The binder studied here covers a patch on a protein tyrosine phosphatase from Plasmodium. The patch takes in a loop bearing a leucine and parts of two helices, with greasy side chains set among a few charged ones. The binder is a three-helix miniprotein of 69 residues.

Target sequence: MIQIIPYLYLGKKNDIDNVENLKKNNIKAVVICCTYFEYPEYKIPNGYEILRINLEDIGLENISSYFEESNNFIHSYITKEQSVLICCCHGISRSSTISIAYLIGKQNFGLNEAFNFIMGKKNICPNIGFMEQLCEYEKRLKNQITFSSVKYISWFTSERCDKNVSTDFSL

Starting binder: MSKEEERELMREMMRRAREYARERGWEFRDEMEENNFYYLVGKAYLRLRRFRRSVREALRLLGMGGRLR

Predicted complex (target, then binder):
């Protein structure tokens, strides 16, 4: 897992299993962006506050319906200087989408700014539907659009997504 | 069409695209590329359906015998 900002970590489902590392980094809460099949409830270690976001990494999934709840959950710990881990199976799409939504909603980032900020720390690639939902979230909250979903889609259709390549998706 | 009806239609079109690809043995680089492709097929279908509906409404308003002057 990696630190995005003070008290906020982005990681994979297997990071939950490494209780020693969770304790070392003072993790008090975990946002699990995995289906129950991908990470069953019985595997969750005791002593952590959990927010489950039970959805698949599919663009039709309504991840934006979770943004307010997850932002409030995350923010309630970070403001107390307690660390939060946001994770999904690979730390690439679902957990990165939730992380970006938090930066927009609670840390005054624009969408393009938040995406590039996290990309400087870890290669991420929200699915196209999630990125469209993030664009709508920025528009709704900040009355701005800083990220081109058209450029993002074009990159997928012309380059066959290379998750290690950073490109400019700014409007 | 309601927002919920469009969402259901999109889900159905994504399902059909997945079945079609499986029957033909299509291979994708990874699961993300595959799921993004089905999502884009669904979006394209909804766009075409809206266009077709708009064309039908325009033709109805122009009426073959009722709107010409």
């Amino acid at each position: 897992m990696i630190q995005i900002i003070p008290y906020l970590y982005l990681g994979k489902k297997n990071d939950i299993d490494n209780v020693e590392n969770l304790k070392k980094n003072n993790i008090k809460a975990v946002v699990i962006c995995c289906t129950y099949f991908e990470y069953p409830e019985y595997k969750i270690p005791n002593g952590y506050e959990i927010l489950r976001i039970n959805l698949e990494d599919i663009g039709l999934e309504n991840i934006s319906s979770y943004f307010e709840e997850s932002n409030n959950f995350i923010h309630s710990y970070i403001t107390k200087e307690q660390s939060v881990l946001i994770c999904c199976c690979h730390g690439i799409s679902r957990s990165s989408t939730i992380s970006i939504a938090y930066l927009i909603g609670k840390q005054n980032f624009g969408l393009n700014e938040a995406f590039n900020f996290i990309m400087g720390k870890k290669n991420i690639c929200p699915n196209i539907g999630f990125m469209e939902q993030l664009c709508e979230y920025e528009k709704r909250l900040k009355n701005q659009i800083t990220f081109s979903s058209v450029k993002y889609i074009s990159w997928f259709t012309s380059e066959r997504c290379d998750k290690n390549v950073s490109t400019d998706f700014s409007l | 069409m309601s927002k919920e009806e469009e969402r259901e239609l999109m889900r159905e079109m994504m399902r059909r695209a997945r079945e079609y690809a499986r029957e033909r043995g299509w291979e994708f680089r990874d699961e993300m590329e595959e799921n993004n492709f089905y999502y884009l097929v669904g979006k394209a279908y909804l766009r075409l359906r809206r266009f077709r509906r708009s064309v039908r409404e325009a033709l109805r308003l122009l009426g073959m015998g009722g709107r010409l002057r």

At the outset, the binder's first helix lays R7, M10, R11 and M14 against target L60. On its second helix, N36, Y39 and L40 meet target I128, while Y39 and K43 reach target E132. Binder M32 touches target C125 and F156, and binder E33 pairs with target R160.

All structures and outcomes here are computed, with nothing measured in a lab. Each design is built on and compared with the current lead, initially the starting binder. Every change is to the binder.

## Design 1: The first helix

What happens with R15E and Y20F?

Result: Predicted binding stays about the same, and neither change is kept. One reverses a charge and the other removes a hydroxyl, but neither position steadily touches the target before or after.

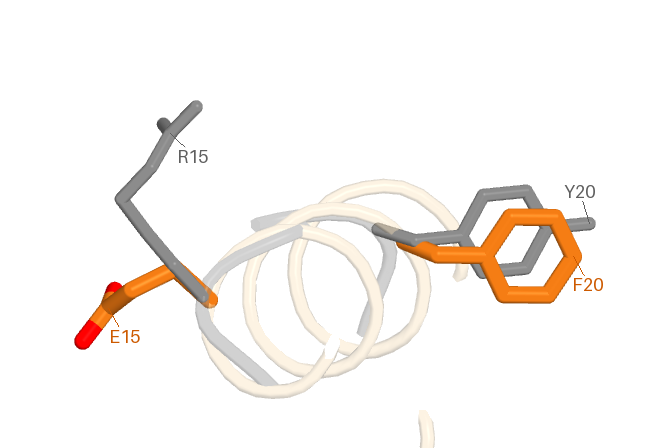
R15E and Y20F, with no target residue near enough to draw; close-ups show old side chains in gray, new ones in orange and target residues in blue. Here and below, any dashes link polar atoms that lie close in one sampled model; the description keeps to bonds found in a majority of the models.

## Design 2: A ring and a loop charge

What if Y20F is paired with R50D?

Result: This design is predicted to bind better and becomes the current lead. Neither residue contacts the target, so the effect is presumably indirect. Elsewhere, binder D30 gains a salt bridge to target R160, and binder R29 and L62 engage target T157, while binder R7 loosens from target L60.

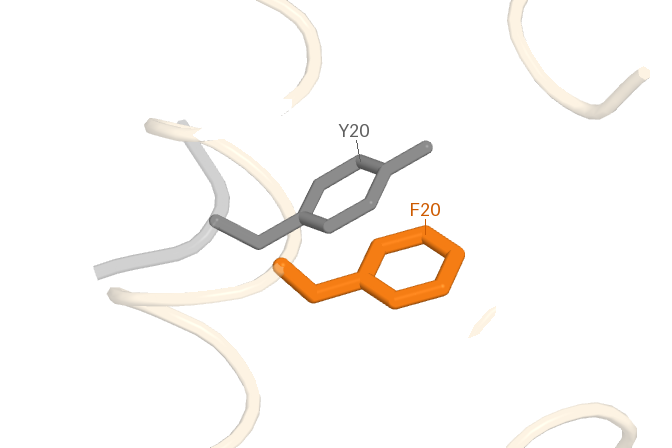
Y20F, with no target residue close enough to show.

## Design 3: Valine, alanine and histidine

How do R7V, D30A and F37H fare together?

Result: The design is predicted to bind far worse and is dropped. No reliable placement on the target emerges. Binder R7 only grazed target L60 and N62, D30 paired with target R160, and F37 had no steady contact. Any of the three changes could be responsible.

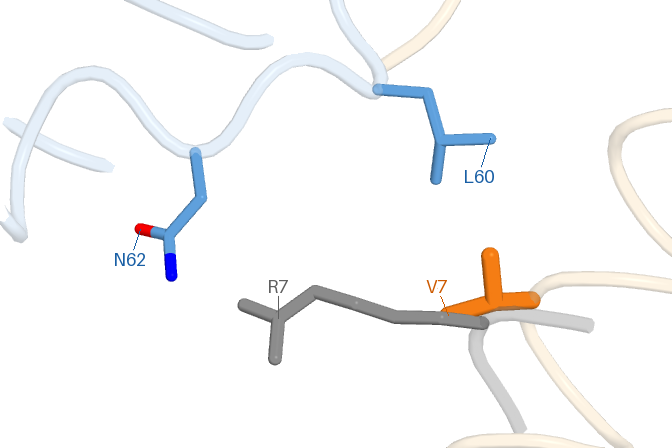
R7V overlaid on the earlier pose, beside target L60 and N62.

## Design 4: All three helices and a loop

What comes of R7K, M14Q, R29K and L62H?

Result: Modelled binding is far worse, so the lead stands. Binder K7 reaches target L60, but polar Q14 hardly touches it and Y39 loses it. Binder K29 gives up a hydrogen bond to target T157 and sits near the like charge of target R160. Thinner packing and repulsion may outweigh new backbone hydrogen bonds from binder H62 and R67 to T157.

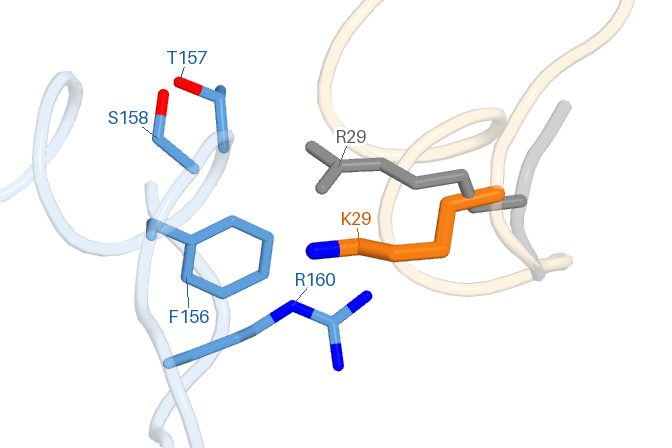
R29K near target F156, T157, S158 and R160.

## Design 5: Reshaping greasy side chains

What do M10Y, M32I and L40W do?

Result: The prediction is far worse binding, with no dependable pose, and the changes are discarded. Binder M10 rested on target L60, M32 on target C125 and F156, and L40 on target I128 and I153. Large rings or a branched isoleucine may fit these spots poorly.

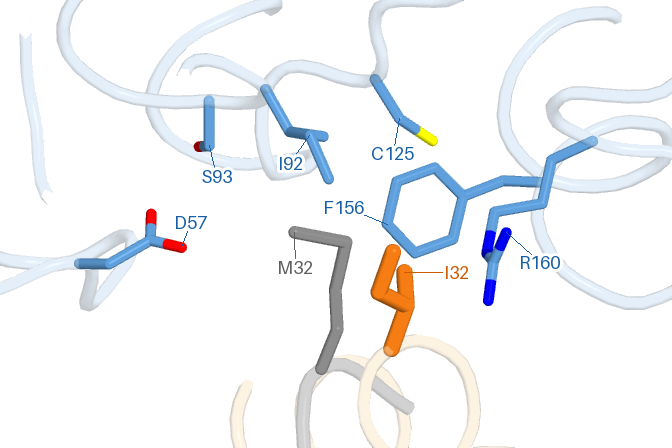
M32I among target D57, I92, S93, C125, F156 and R160.

## Design 6: The second and third helices

How does the binder respond to L48I, S54A and L59A?

Result: It is predicted to bind better, and all three changes join the current lead. None contacts the target, though binder R7 settles back onto target L60. Alanine favors helices, so a subtle change in the fold is plausible, but the contacts offer little explanation.

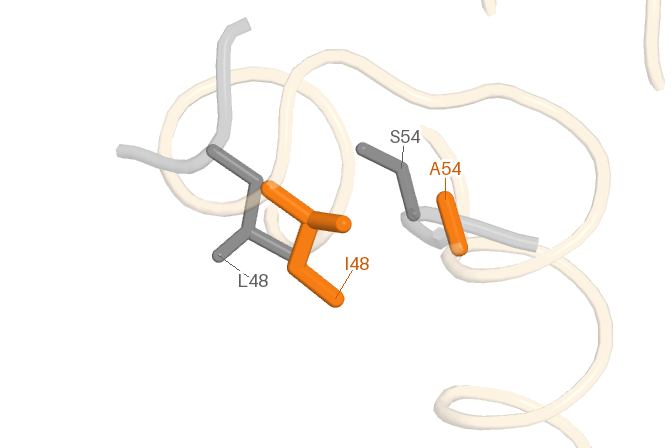
L48I and S54A, with no target residue in drawing range.

## Design 7: Tryptophan and lysine

What follows from D30W with L61K?

Result: This pair is predicted to bind far worse and is left behind. The binder has no convincing pose. A bulky ring replaces its salt bridge to target R160, and a charge replaces a leucine that brushed target I153. Either could be hard to accommodate.

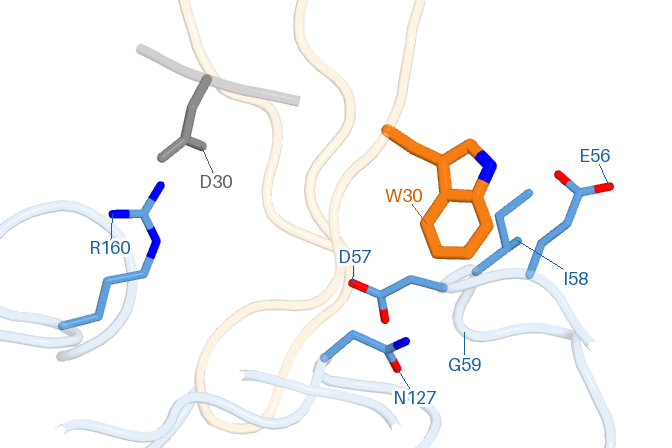
D30W laid onto the earlier pose, near target E56 to G59, N127 and R160.

## Design 8: Around the start of the second helix

What about D30H, N35H and N36I?

Result: Predicted binding is far worse, the pose is uncertain, and the lead is unchanged. Binder D30 paired with target R160, while N35 skimmed target D57 and I58. Binder N36 packed against target I128 and F156 and hydrogen-bonded to the I128 backbone. Isoleucine's side chain cannot make that bond, which may contribute.

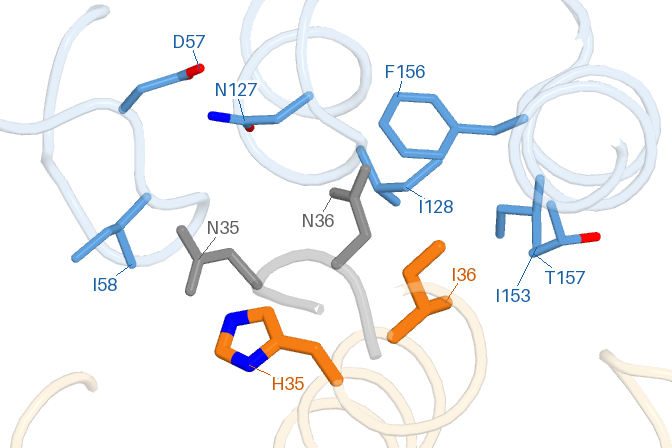
N36I and N35H near target D57, I58, N127, I128, I153 and F156.

## Design 9: Two helices and two loops

Where do R15E, D30S, G42A and M64L take the binder?

Result: The design is predicted to bind better and takes over as the current lead. None of the new residues steadily touches the target. Binder S30 gives up the salt bridge to target R160, and M32 eases off target F156, so that bridge appears dispensable. Alanine in place of glycine might steady the second helix, but no single change can take the credit.

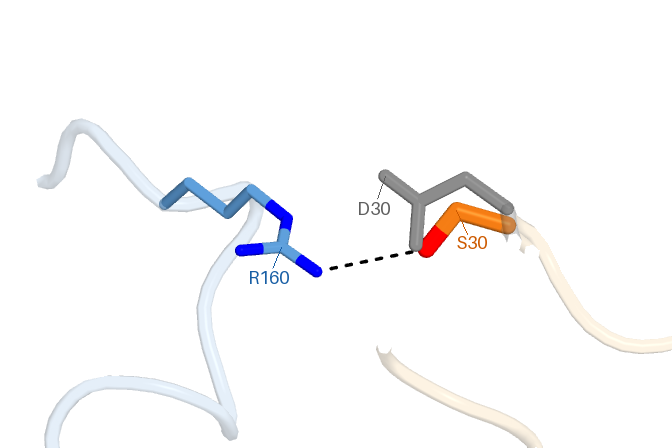
D30S beside target R160.

## Design 10: Positions 33, 36, 61 and 62

What is the effect of E33T, N36R, L61I and L62V?

Result: The binder is predicted to bind far worse, without a trustworthy pose, and the set is rejected. Binder E33 had no steady contact and L61 only light ones. N36 bonded to target I128, and L62 by now rested on target F156. Long arginine may crowd the first site, while the three branched replacements tend to suit helices less well.

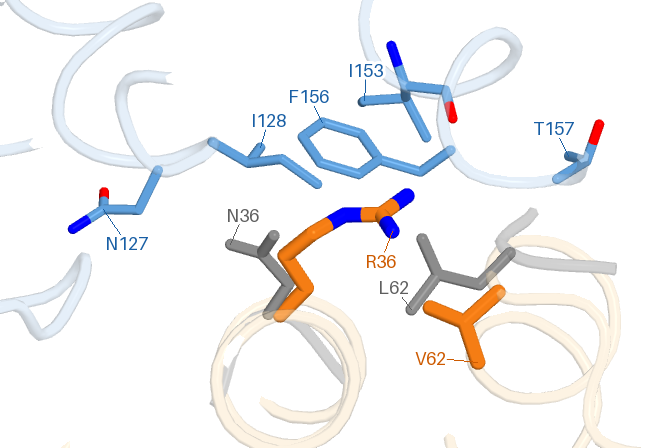
N36R and L62V overlaid on the earlier pose, near target N127, I128, I153, F156 and T157.

## Design 11: Glutamine, isoleucine and tyrosine

How do R11Q, L61I and L62Y compare with the lead?

Result: They are predicted to bind worse and are not kept. Binder Q11 still meets target L60, and I61 just brushes target I153. Binder Y62 spreads beyond target F156 to I128, I153 and T157, adding a backbone hydrogen bond to the last. The contacts don't explain the decline, and a wider footprint is evidently no guarantee.

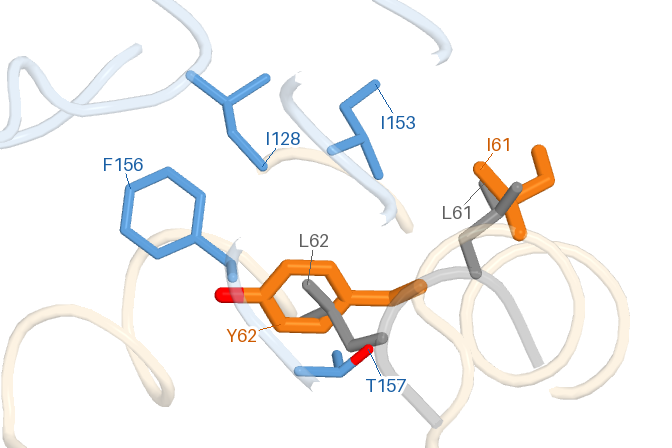
L62Y and L61I against target I128, I153, F156 and T157.

## Design 12: One tyrosine in, one out

What happens when R7Y accompanies Y39N?

Result: Far worse binding is predicted, with no settled pose, so the lead holds. Binder R7 lay against target L60. Y39 spanned target G59, L60, I128, G129 and E132, hydrogen-bonding to the glutamate. Asparagine is probably too short to link loop and helix this way, though R7Y may share the blame.

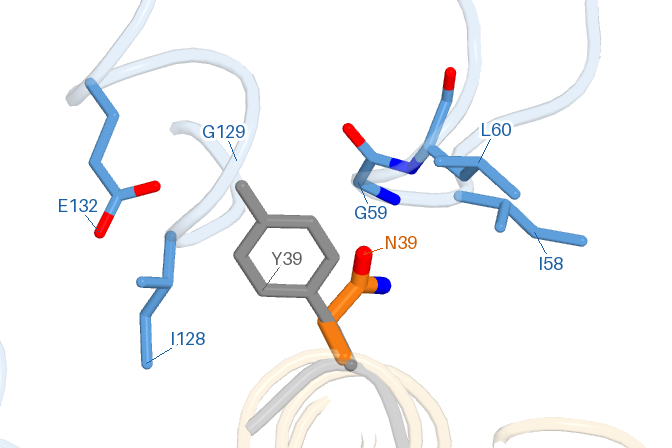
Y39N on the earlier pose, with target I58, G59, L60, I128, G129 and E132.

## Design 13: Arginine, leucine and glutamine

What do M10R, Y39L and L62Q bring?

Result: This design is predicted to bind far worse and goes no further. It cannot be placed with confidence. Leucine at binder position 39 stays greasy but lacks the ring and the hydroxyl that reached target E132. The other changes put polar groups where binder M10 and L62 covered target L60 and F156, so several losses may add up.

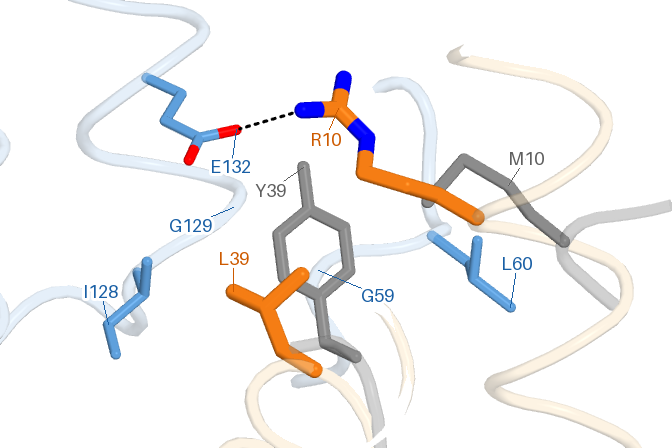
Y39L and M10R near target G59, L60, I128, G129 and E132.

## Design 14: Positions 26, 32 and 53

How does the binder do with W26F, M32L and R53E?

Result: It is predicted to bind worse, and the lead remains. Binder L32 sits against target C125, N127 and F156, where methionine made only glancing contact, but binder R7 slips off target L60. Positions 26 and 53 have no steady target contact. The cost might come from that slip or from within the binder's fold.

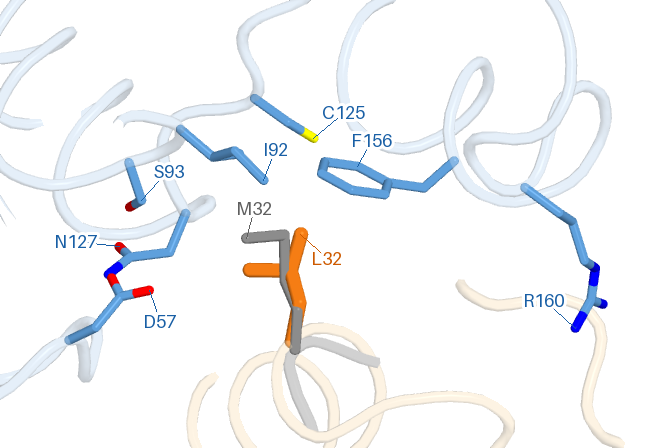
M32L among target D57, I92, S93, C125, N127, F156 and R160.

## Design 15: Moving charges around

What results from R29Y, K43L and L62D?

Result: Computed binding is far worse, and the changes are set aside. The binder shifts, with Y29 now lying against target R160. Binder L43 cannot keep lysine's salt bridge to target E132, and charged D62 meets target T157 instead of F156. Losing both an ion pair and a greasy contact probably outweighs the new contacts elsewhere.

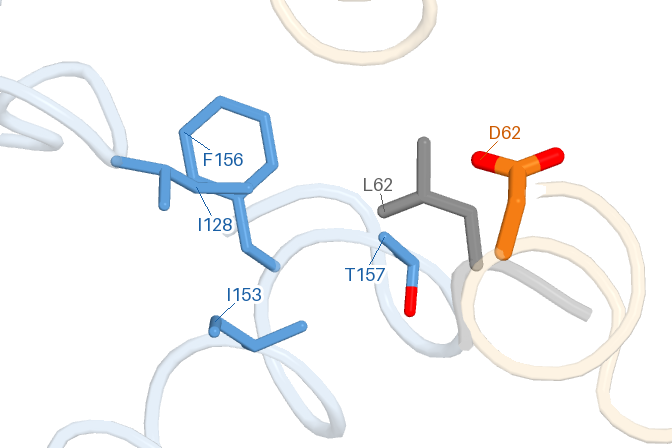
L62D near target I128, I153, F156 and T157.

## Design 16: Two charge reversals and a hydroxyl

What difference do E12R, F20Y and R52E make?

Result: Predicted binding hardly moves, so the lead is retained. All three positions lack steady target contact before and after, and the two charge reversals leave the net charge unchanged.

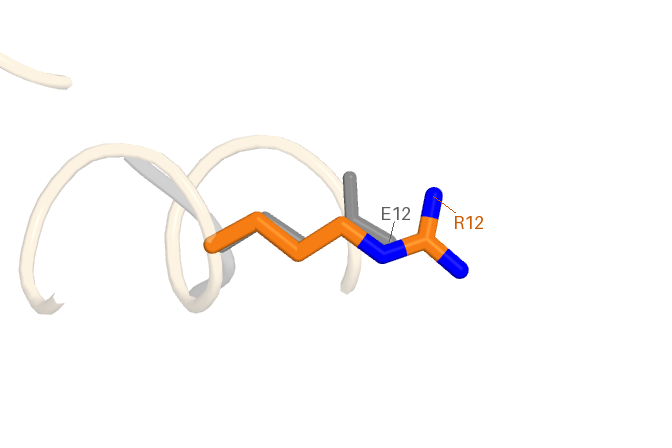
E12R, with no target residue near enough to appear.

## Design 17: Two glutamines and an alanine

What do R7Q, E33Q and G63A add up to?

Result: The trio is predicted to bind worse and is not adopted. Binder Q7 keeps its contact with target L60, Q33 has no steady partner, and A63 sits closer against target T157 than glycine did. The contacts give no clear cause, though alanine could restrict the binder's loop.

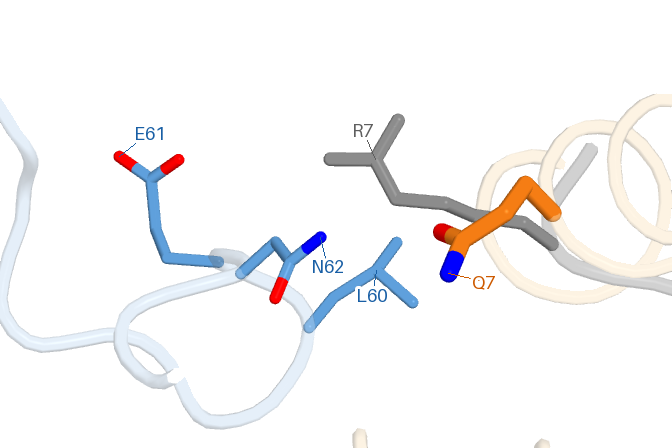
R7Q beside target L60, E61 and N62.

## Design 18: Three rings and an arginine

How do M10Y, E33R, L40F and L62F perform?

Result: They are predicted to bind far worse, with no credible pose, and are dropped. Binder E33 had no steady contact, but M10, L40 and L62 covered target L60, I128, I153 and F156 between them. As in design 5, rings may be too bulky, although none is tested alone.

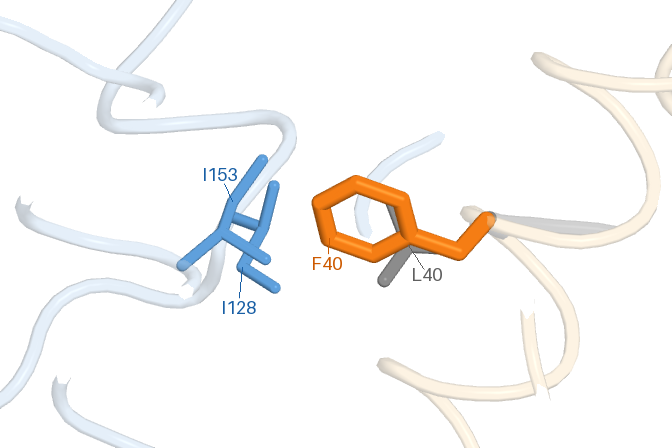
L40F overlaid on the earlier pose, next to target I128 and I153.

## Design 19: Aspartates in the loops

What happens with S30D and D50N?

Result: Predicted binding is essentially level, and the lead stays. Binder D30 restores the salt bridge to target R160, M32 and N36 regain target F156, and position 50 still has no steady contact. This supports the inference that the bridge is optional.

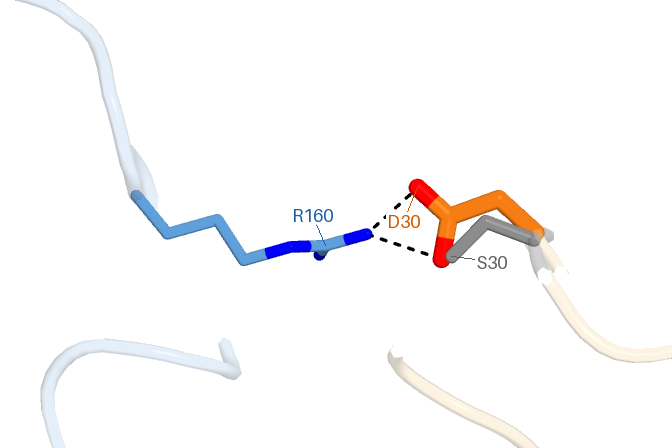
S30D beside target R160.

## What this target wants

The best overall is design 9, which is predicted to bind far better than the starting binder. It carries R15E, Y20F, D30S, G42A, L48I, R50D, S54A, L59A and M64L.

Final binder: MSKEEERELMREMMERAREFARERGWEFRSEMEENNFYYLVAKAYLRIRDFRRAVREAARLLGLGGRLR

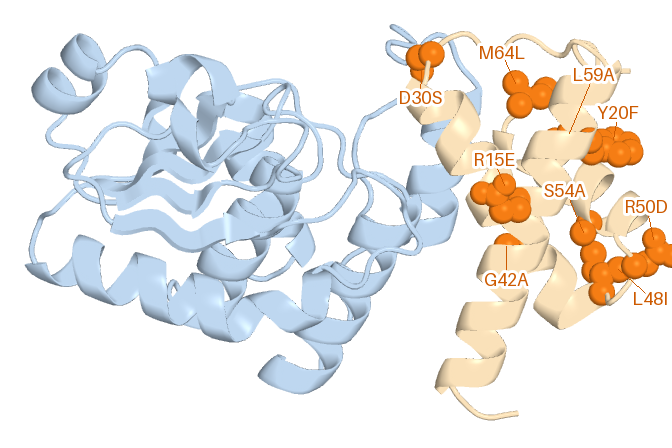
The final complex, with the target in pale blue, the binder in pale orange and side chains that differ from the start as orange spheres.

None of these nine residues steadily touches the target, so the predictions seem to favor keeping the contact face and tuning the scaffold behind it. Because changes came in groups, the preferences at single positions are inferences.

Around target L60, the predictions favor long, flexible side chains: binder R7, M10, R11 and M14. Binder Y39 carries the center, its ring linking target L60 to I128 and its hydroxyl reaching target E132, which also pairs with the positive binder K43. Binder N36 supplies a compact amide for the backbone of target I128. Leucines at binder positions 40 and 62 cover target I128, I153 and F156.

The predictions argue against shrinking Y39, replacing N36, removing the charge of K43, or putting bulky rings or polar groups at the binder's greasy contacts. Extra contacts, including a salt bridge to target R160, are not in themselves enough to improve predicted binding.